Shaping a nanobody against ribosomal protein uL14c

The site on large ribosomal subunit protein uL14c posed a problem of mixed chemistry. Its strands displayed nonpolar valine, isoleucine and methionine side chains beside charged arginine and lysine, so a binder had to meet both groups that shed water readily and groups that are costly to bury.

The target sequence was: MIQPQTHLNVADNSGARELMCIRIIGASNRRYAHIGDVIVAVIKEAVPNMPLERSEVVRAVIVRTCKELKRDNGMIIRYDDNAAVVIDQEGNPKGTRIFGAIARELRQLNFTKIVSLAPEVL

The starting binder, a 116-residue nanobody, was: QLQLVESGGGLVQAGGSMRLSCAASGTSDIVLMGWHRQAPGKQRELVAKIVFDYIIYDDSVKGRFTISRDNTKNTVYLQMNSLKVEDTAVYYCAAKLDEDIDRPYWGQGTQVTVSS

In silico complex, binder last:
């Protein structure tokens, strides 16, 4: 379950390696973030000598979650980690590469640039 | 657009206390407010910031400085206790808006001088 204080892996080459969720955007009544939700997060670990540094605050979109996702065809998918991609205010990735699989639901949620950069869309 | 006005700086003896205030004027949704400082010849560095209800302090000020926020006035405060000569710097208020979390807004800065 992704909620405030949950740590997430970063699935891009933006320079951030690990985030901690502070707030789920637009979720006035929701306690948990799902695939495609945008969060405000603080960087807990970062690659040295890159623009993004530890303790900086970023927006990120959830691209993988350990929580089971049931699809309309009855298929259930679960990823091995909770992961996010660092984005700008327009929803575009700050990095140039996406690592690992991401959920195909991101396409229908209009994260088309992120989907186009992903090596696998499941 | 957003304007930040700092107040409360000045001269203080080592071991003393001082409280800085920063008022934000405008009607924008502010996600982050905080304080940075820049000593002569050094780069601007984080002192403390508040993101919603989450607080971040630089290690050099933990236990001595307290940041707080009055959301009804869009004002952030920095209570500085047990001041040291190395705390001497220009202190800048910073804010970031919900609409563009990558763009910082800065105040003009207020000088804090700690004498021995």
């Amino acid at each position: 379950m992704i909620q405030p204080q949950t740590h997430l892996n970063v699935a891009d080459n933006s320079g951030a390696r690990e985030l901690m969720c502070i707030r789920i955007i637009g979720a006035s009544n929701r306690r948990y973030a799902h695939i495609g939700d945008v969060i405000v997060a603080v960087i807990k670990e970062a690659v040295p000598n890159m623009p993004l540094e530890r303790s900086e605050v970023v927006r990120a979109v959830i691209v993988r979650t350990c929580k089971e996702l049931k699809r309309d065809n009855g298929m259930i998918i679960r990823y091995d980690d909770n992961a996010a991609v660092v984005i700008d205010q327009e929803g575009n990735p700050k990095g140039t590469r996406i690592f690992g699989a991401i959920a195909r639901e991101l396409r229908q949620l209009n994260f088309t640039k992120i989907v186009s950069l992903a090596p696998e869309v499941l | 657009q957003l304007q930040l006005v700092e107040s409360g700086g000045g001269l203080v003896q080592a071991g003393g206390s001082m409280r800085l205030s920063c008022a934000a004027s405008g009607t924008s949704d502010i996600v982050l407010m905080g304080w940075h400082r820049q000593a002569p010849g050094k780069q601007r560095e984080l002192v403390a910031k508040i993101v919603f209800d989450y607080i971040i302090y630089d290690d050099s000020v933990k236990g001595r400085f307290t940041i707080s926020r009055d959301n009804t006035k869009n004002t952030v405060y920095l209570q500085m206790n047990s001041l040291k000569v190395e705390d001497t710097a220009v202190y800048y208020c910073a804010a970031k808006l919900d609409e563009d979390i990558d763009r910082p807004y800065w105040g003009q800065g207020t000088q804090v001088t700690v004498s021995s």

All structures and binding effects here were computed, and none was tested experimentally. Residues are numbered sequentially along each chain, not by an antibody scheme. Each mutant was made from, and compared with, the best design so far, called the template.

The first mutation was Ile101 to Leu, in the binder's CDR3 loop, where isoleucine rested against target Arg59. Predicted binding was stronger than that of the starting design, and this mutant became the template. Leucine kept the Arg59 contact and also reached target Val40, so its different branching probably suited the surface better.

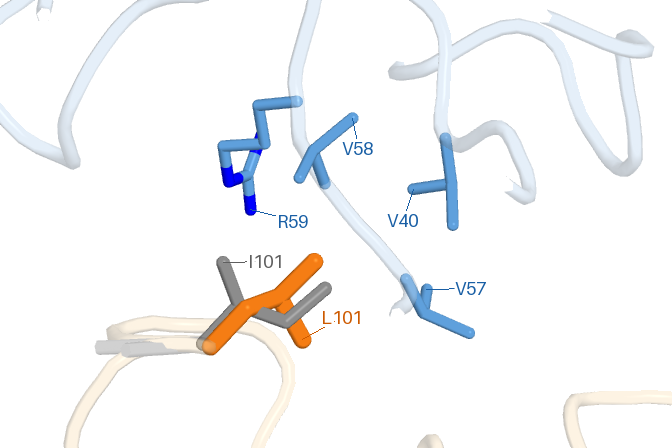
Ile101 to Leu, with the old side chain in gray, the new one in orange, and target Val40, Val57, Val58 and Arg59 in blue. These views use one predicted model apiece and draw its polar contacts as dashes; the text goes by what most predictions agree on, which may be fewer bonds.

Next door, Asp100 to Gly removed a side chain that lay against target Gln89. With glycine in place, the binder was expected to bind worse. Gly100 only grazed Gln89, and a new backbone hydrogen bond from binder Glu99 to that glutamine apparently did not compensate. Glycine may also have loosened the loop.

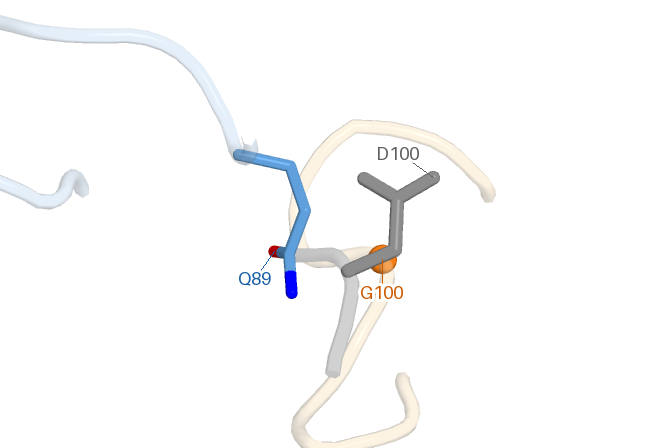
Asp100 to Gly beside target Gln89.

Glu99 to Leu and Asp100 to Ser were made together in CDR3. Glu99 had brushed target Arg59 and Gln89, while Asp100 leaned on Gln89. In the model, this mutant seemed to bind far less strongly than the template. Leu99 reached target Val40 and Val57, and Ser100 hydrogen-bonded to Gln89. However, binder Asp98 lost its salt bridge to Arg59, Leu101 left that arginine, and Val51 left target Ile22. The new contacts probably came at the expense of more useful ones.

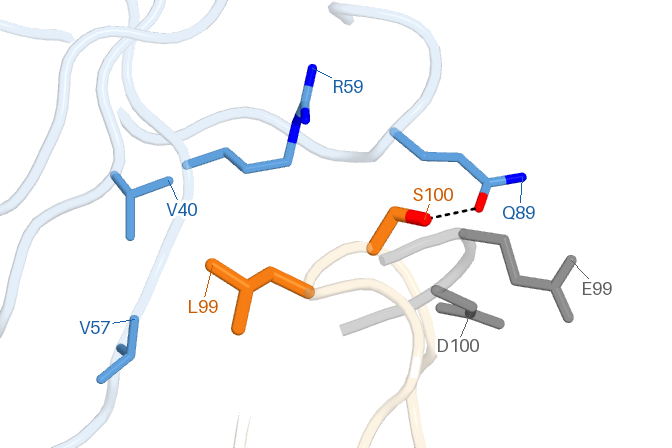
Glu99 to Leu and Asp100 to Ser, with the old binder laid onto the new pose, near target Val40, Val57, Arg59 and Gln89.

In CDR2, Tyr54 to Ala replaced a residue that covered target Met20, Ile22 and Val42 and hydrogen-bonded to Lys44. Predicted recognition of the target was far poorer. No reliable bound arrangement emerged, plausibly because a methyl group could not span the patch that the ring had covered.

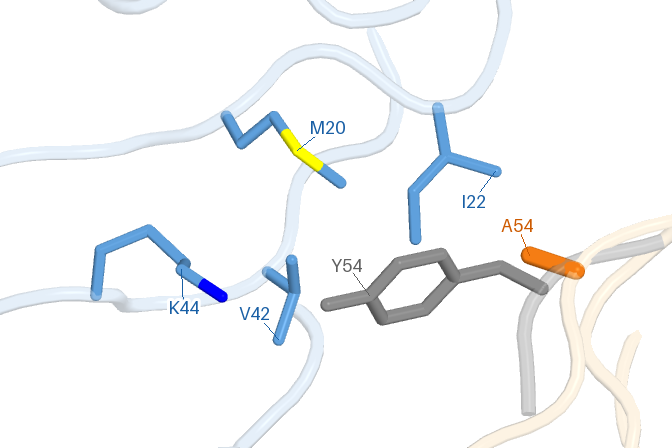
Tyr54 to Ala with target Met20, Ile22, Val42 and Lys44.

Leu32 to Pro in CDR1 was paired with Phe52 to Ile in CDR2. The leucine had touched target Val57, and the phenylalanine target Ile22, Arg23 and Val40. Once both were introduced, the nanobody became a much weaker predicted binder. It could not be placed on the target with confidence. Proline may have distorted the backbone, or the ring may have been needed, but the pair could not separate these explanations.

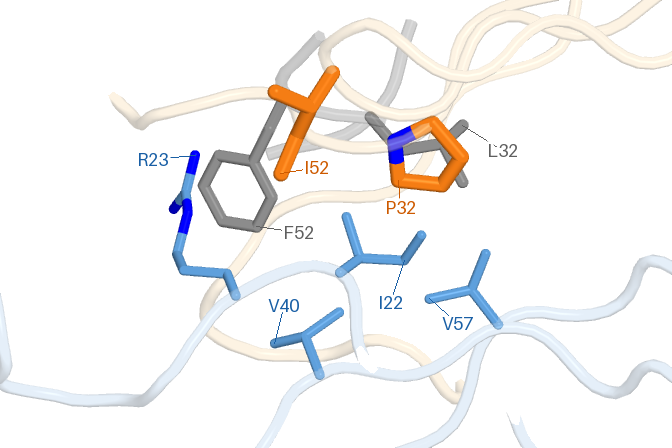
Phe52 to Ile and Leu32 to Pro with target Ile22, Arg23, Val40 and Val57.

Tyr54 to Val put a branched nonpolar residue where the ring met target Met20, Ile22, Val42 and Lys44. Its computed binding was far weaker than the template's. Again the model found no trustworthy complex, suggesting that nonpolar character was insufficient without tyrosine's reach or hydroxyl.

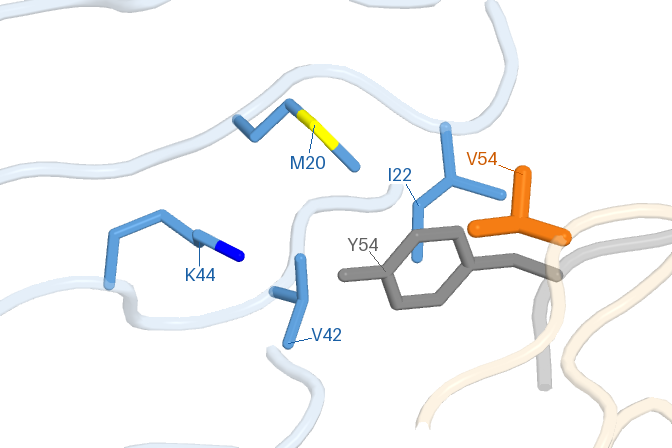
Tyr54 to Val with target Met20, Ile22, Val42 and Lys44.

Another mutant combined Phe52 to Tyr with Asp98 to Leu. Phe52 sat on target Ile22, Arg23 and Val40, while Asp98, in CDR3, held target Arg59 through a salt bridge and a backbone hydrogen bond. With both in place, the nanobody was predicted to bind better, and it became the template. Tyr52 kept the same partners. Leu98 retained the backbone bond and traded the salt bridge for packing against target Ile25, while binder Leu32 eased away from target Val57. Covering Ile25 may have repaid the lost charge pair, although neither mutation was tested alone.

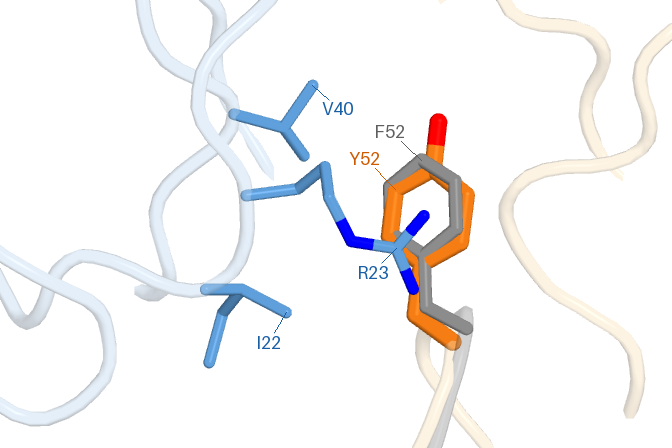
Phe52 to Tyr with target Ile22, Arg23 and Val40.

Tyr54 to Lys placed a long, positively charged side chain where tyrosine contacted target Met20, Ile22, Val42 and Lys44. The modeled mutant appeared to bind much less strongly than the template. Lysine still reached Met20 and Ile22, and binder Lys49 settled against target Ser55, but the Val42 contact and the Lys44 hydrogen bond disappeared. Like alanine and valine, lysine apparently could not do the whole job of tyrosine, and it may also have repelled Lys44.

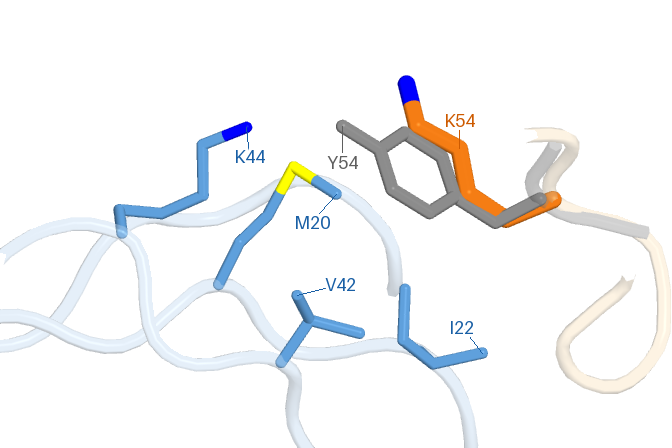
Tyr54 to Lys with target Met20, Ile22, Val42 and Lys44.

Leu32 to Phe enlarged a CDR1 residue that now only skimmed target Val57. Recognition was computed to be poorer. The ring made equally faint contact with Val57, so the contacts did not explain the decline.

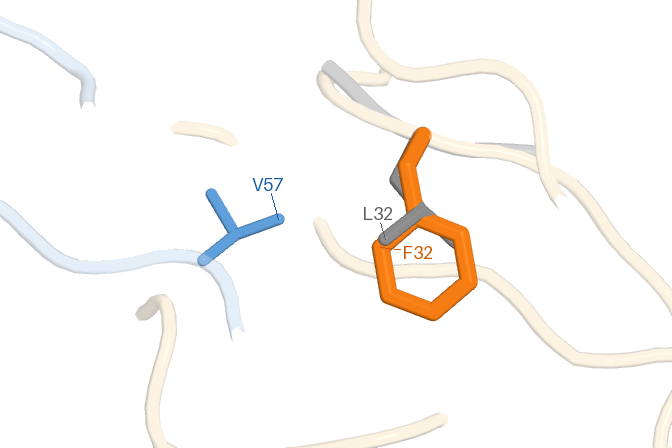
Leu32 to Phe beside target Val57.

In CDR3, Asp102 to Phe replaced the salt-bridge partner of target Lys94. Once phenylalanine was introduced, the nanobody became a weaker binder in the prediction. The ring lay against target Val58 and Lys94, and binder Leu32 and Leu101 both gained contact with target Val57. The added packing was probably worth less than the charge pair.

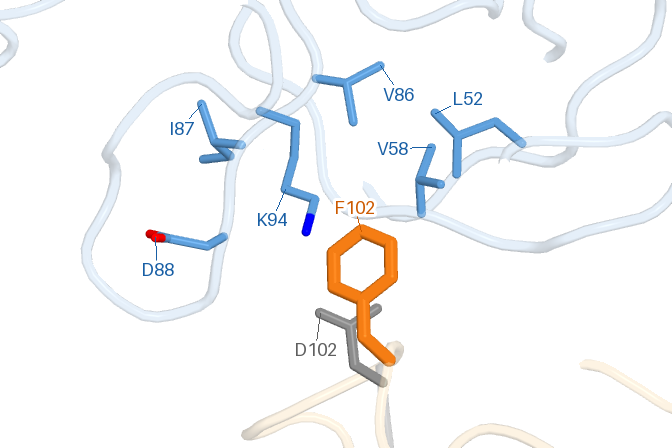
Asp102 to Phe with target Leu52, Val58, Val86, Ile87, Asp88 and Lys94.

Leu98 to Gly altered the residue that covered target Ile25 and bonded through its backbone to target Arg59. Modeled binding was weaker than that of the template. The backbone bond survived, and binder Leu32 and Leu101 picked up target Val57 and Val40, respectively, but the Ile25 contact was gone. This suggested that the leucine side chain itself contributed.

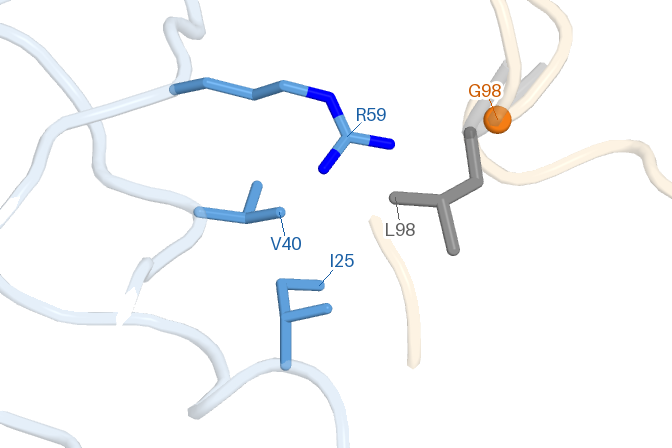
Leu98 to Gly with target Ile25, Val40 and Arg59.

Asp102 to Trp put the largest aromatic side chain in place of the acid paired with target Lys94. With it, the nanobody was expected to bind worse. Tryptophan spread across target Leu52, Val58, Val86, Asp88 and Lys94, and binder Leu32 regained target Val57. Even this broad coverage apparently failed to replace the salt bridge.

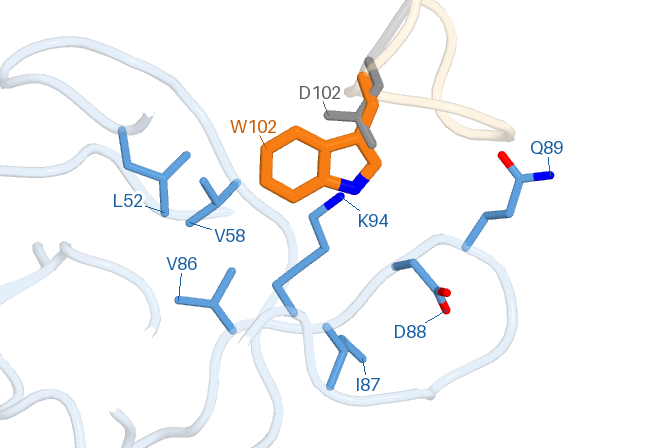
Asp102 to Trp with target Leu52, Val58, Val86, Ile87, Asp88, Gln89 and Lys94.

Leu98 to Trp and Asp102 to Gln came together. The leucine had engaged target Ile25 and Arg59, and the aspartate target Lys94. By prediction, this mutant seemed to bind far less strongly than the template. Trp98 kept the backbone bond and pressed against target Ile25, Val40 and Arg59, whereas Gln102 scarcely reached Lys94. Losing the charge probably hurt again, though tryptophan's bulk could have added a cost.

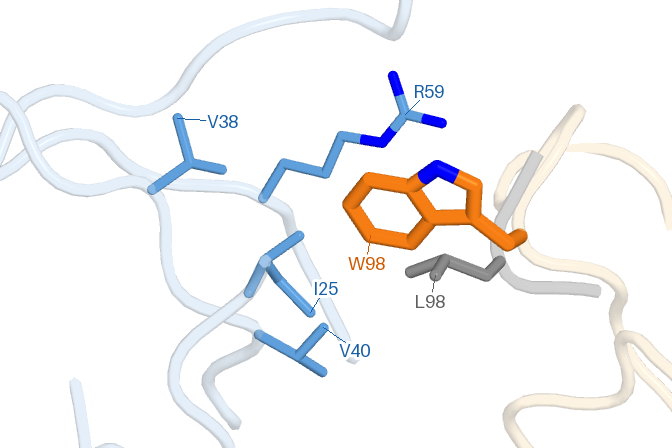
Leu98 to Trp with target Ile25, Val38, Val40 and Arg59.

Val31 to Ala trimmed a CDR1 residue in light contact with target Val40 and Val57. Predicted recognition was about the same, and the template was kept. Ala31 made no lasting contact, while binder Leu32 settled onto Val57. Position 31 probably contributed little.

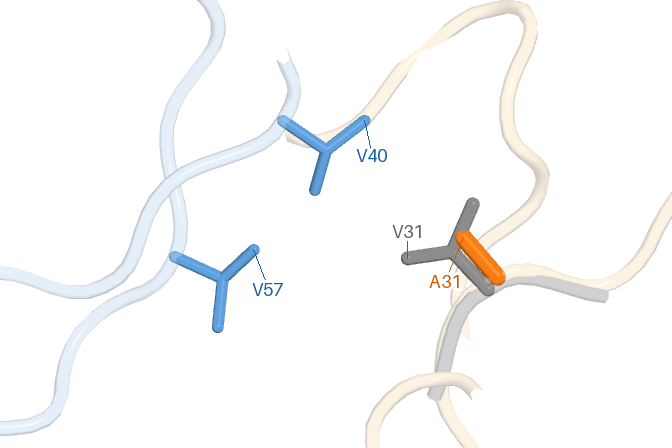
Val31 to Ala with target Val40 and Val57.

Tyr52 to Glu was combined with Glu99 to Tyr. Tyr52 had rested on target Ile22, Arg23 and Val40, and Glu99 had grazed target Arg59 and Gln89. Once both were introduced, the nanobody became a far weaker modeled binder. Glu52 kept Ile22 and Arg23 and formed a salt bridge with the latter, but lost Val40, while Tyr99 made only glancing contacts. Target Val57 lost binder Val51 and gained Leu32 and Leu101. The new charge pair may have been a poor substitute for a ring, though either mutation could have been responsible.

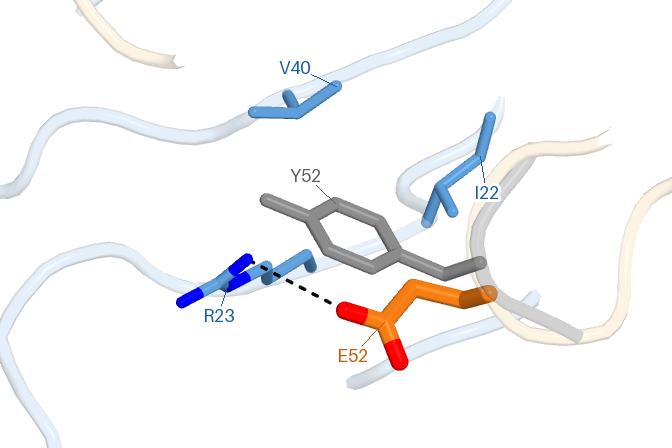
Tyr52 to Glu with target Ile22, Arg23 and Val40.

Val51 to Ile added one carbon to a CDR2 side chain lying against target Ile22 and Val57. Predicted binding was stronger than the template's, and the mutation was retained. Isoleucine kept Val57 and met target Val42 in place of Ile22, while binder Lys49 gained packing against target Ser55. The longer branch probably fitted more snugly between the valines.

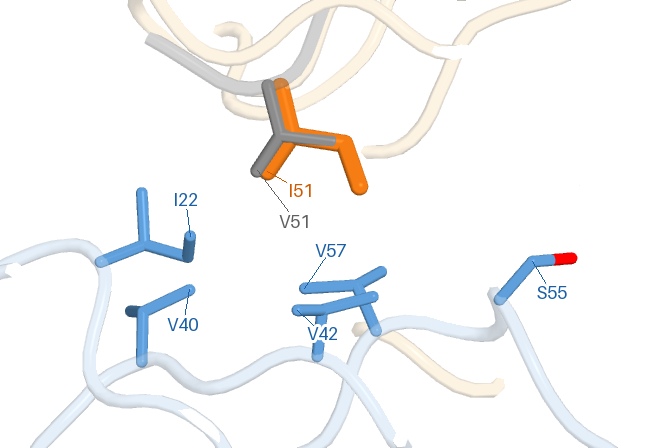
Val51 to Ile with target Ile22, Val40, Val42, Ser55 and Val57.

The best design overall carried Val51 to Ile, Phe52 to Tyr, Asp98 to Leu and Ile101 to Leu. It was predicted to bind far better than the start, with a confidently modeled interface. Its sequence was: QLQLVESGGGLVQAGGSMRLSCAASGTSDIVLMGWHRQAPGKQRELVAKIIYDYIIYDDSVKGRFTISRDNTKNTVYLQMNSLKVEDTAVYYCAAKLLEDLDRPYWGQGTQVTVSS

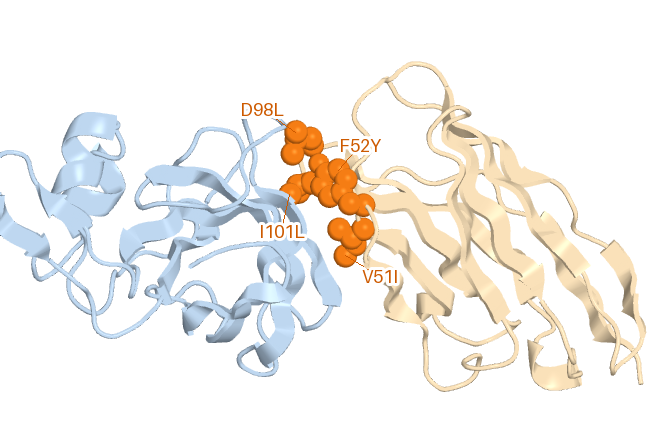
The whole final complex, with the target in pale blue, the binder in pale orange and side chains differing from the start as orange spheres.

The predictions favored an interface carried by CDR2 and CDR3. In CDR2, they favored Tyr54 over target Met20, Ile22 and Val42 with a hydrogen bond to Lys44, isoleucine at 51 against target Val42 and Val57, and probably an aromatic ring at 52. Binder Lys49 and Ile56 supported these at target Ser55. In CDR3, they favored leucine at 98 against target Ile25 with its backbone bonded to Arg59, leucine at 101 across target Val57, Val58 and Arg59, and aspartates at 100 and 102 facing target Gln89 and Lys94, respectively. They disfavored small or positively charged replacements for Tyr54, glycine at 98 or 100, phenylalanine at 32, and giving up the negative charge at 102, even for wider packing.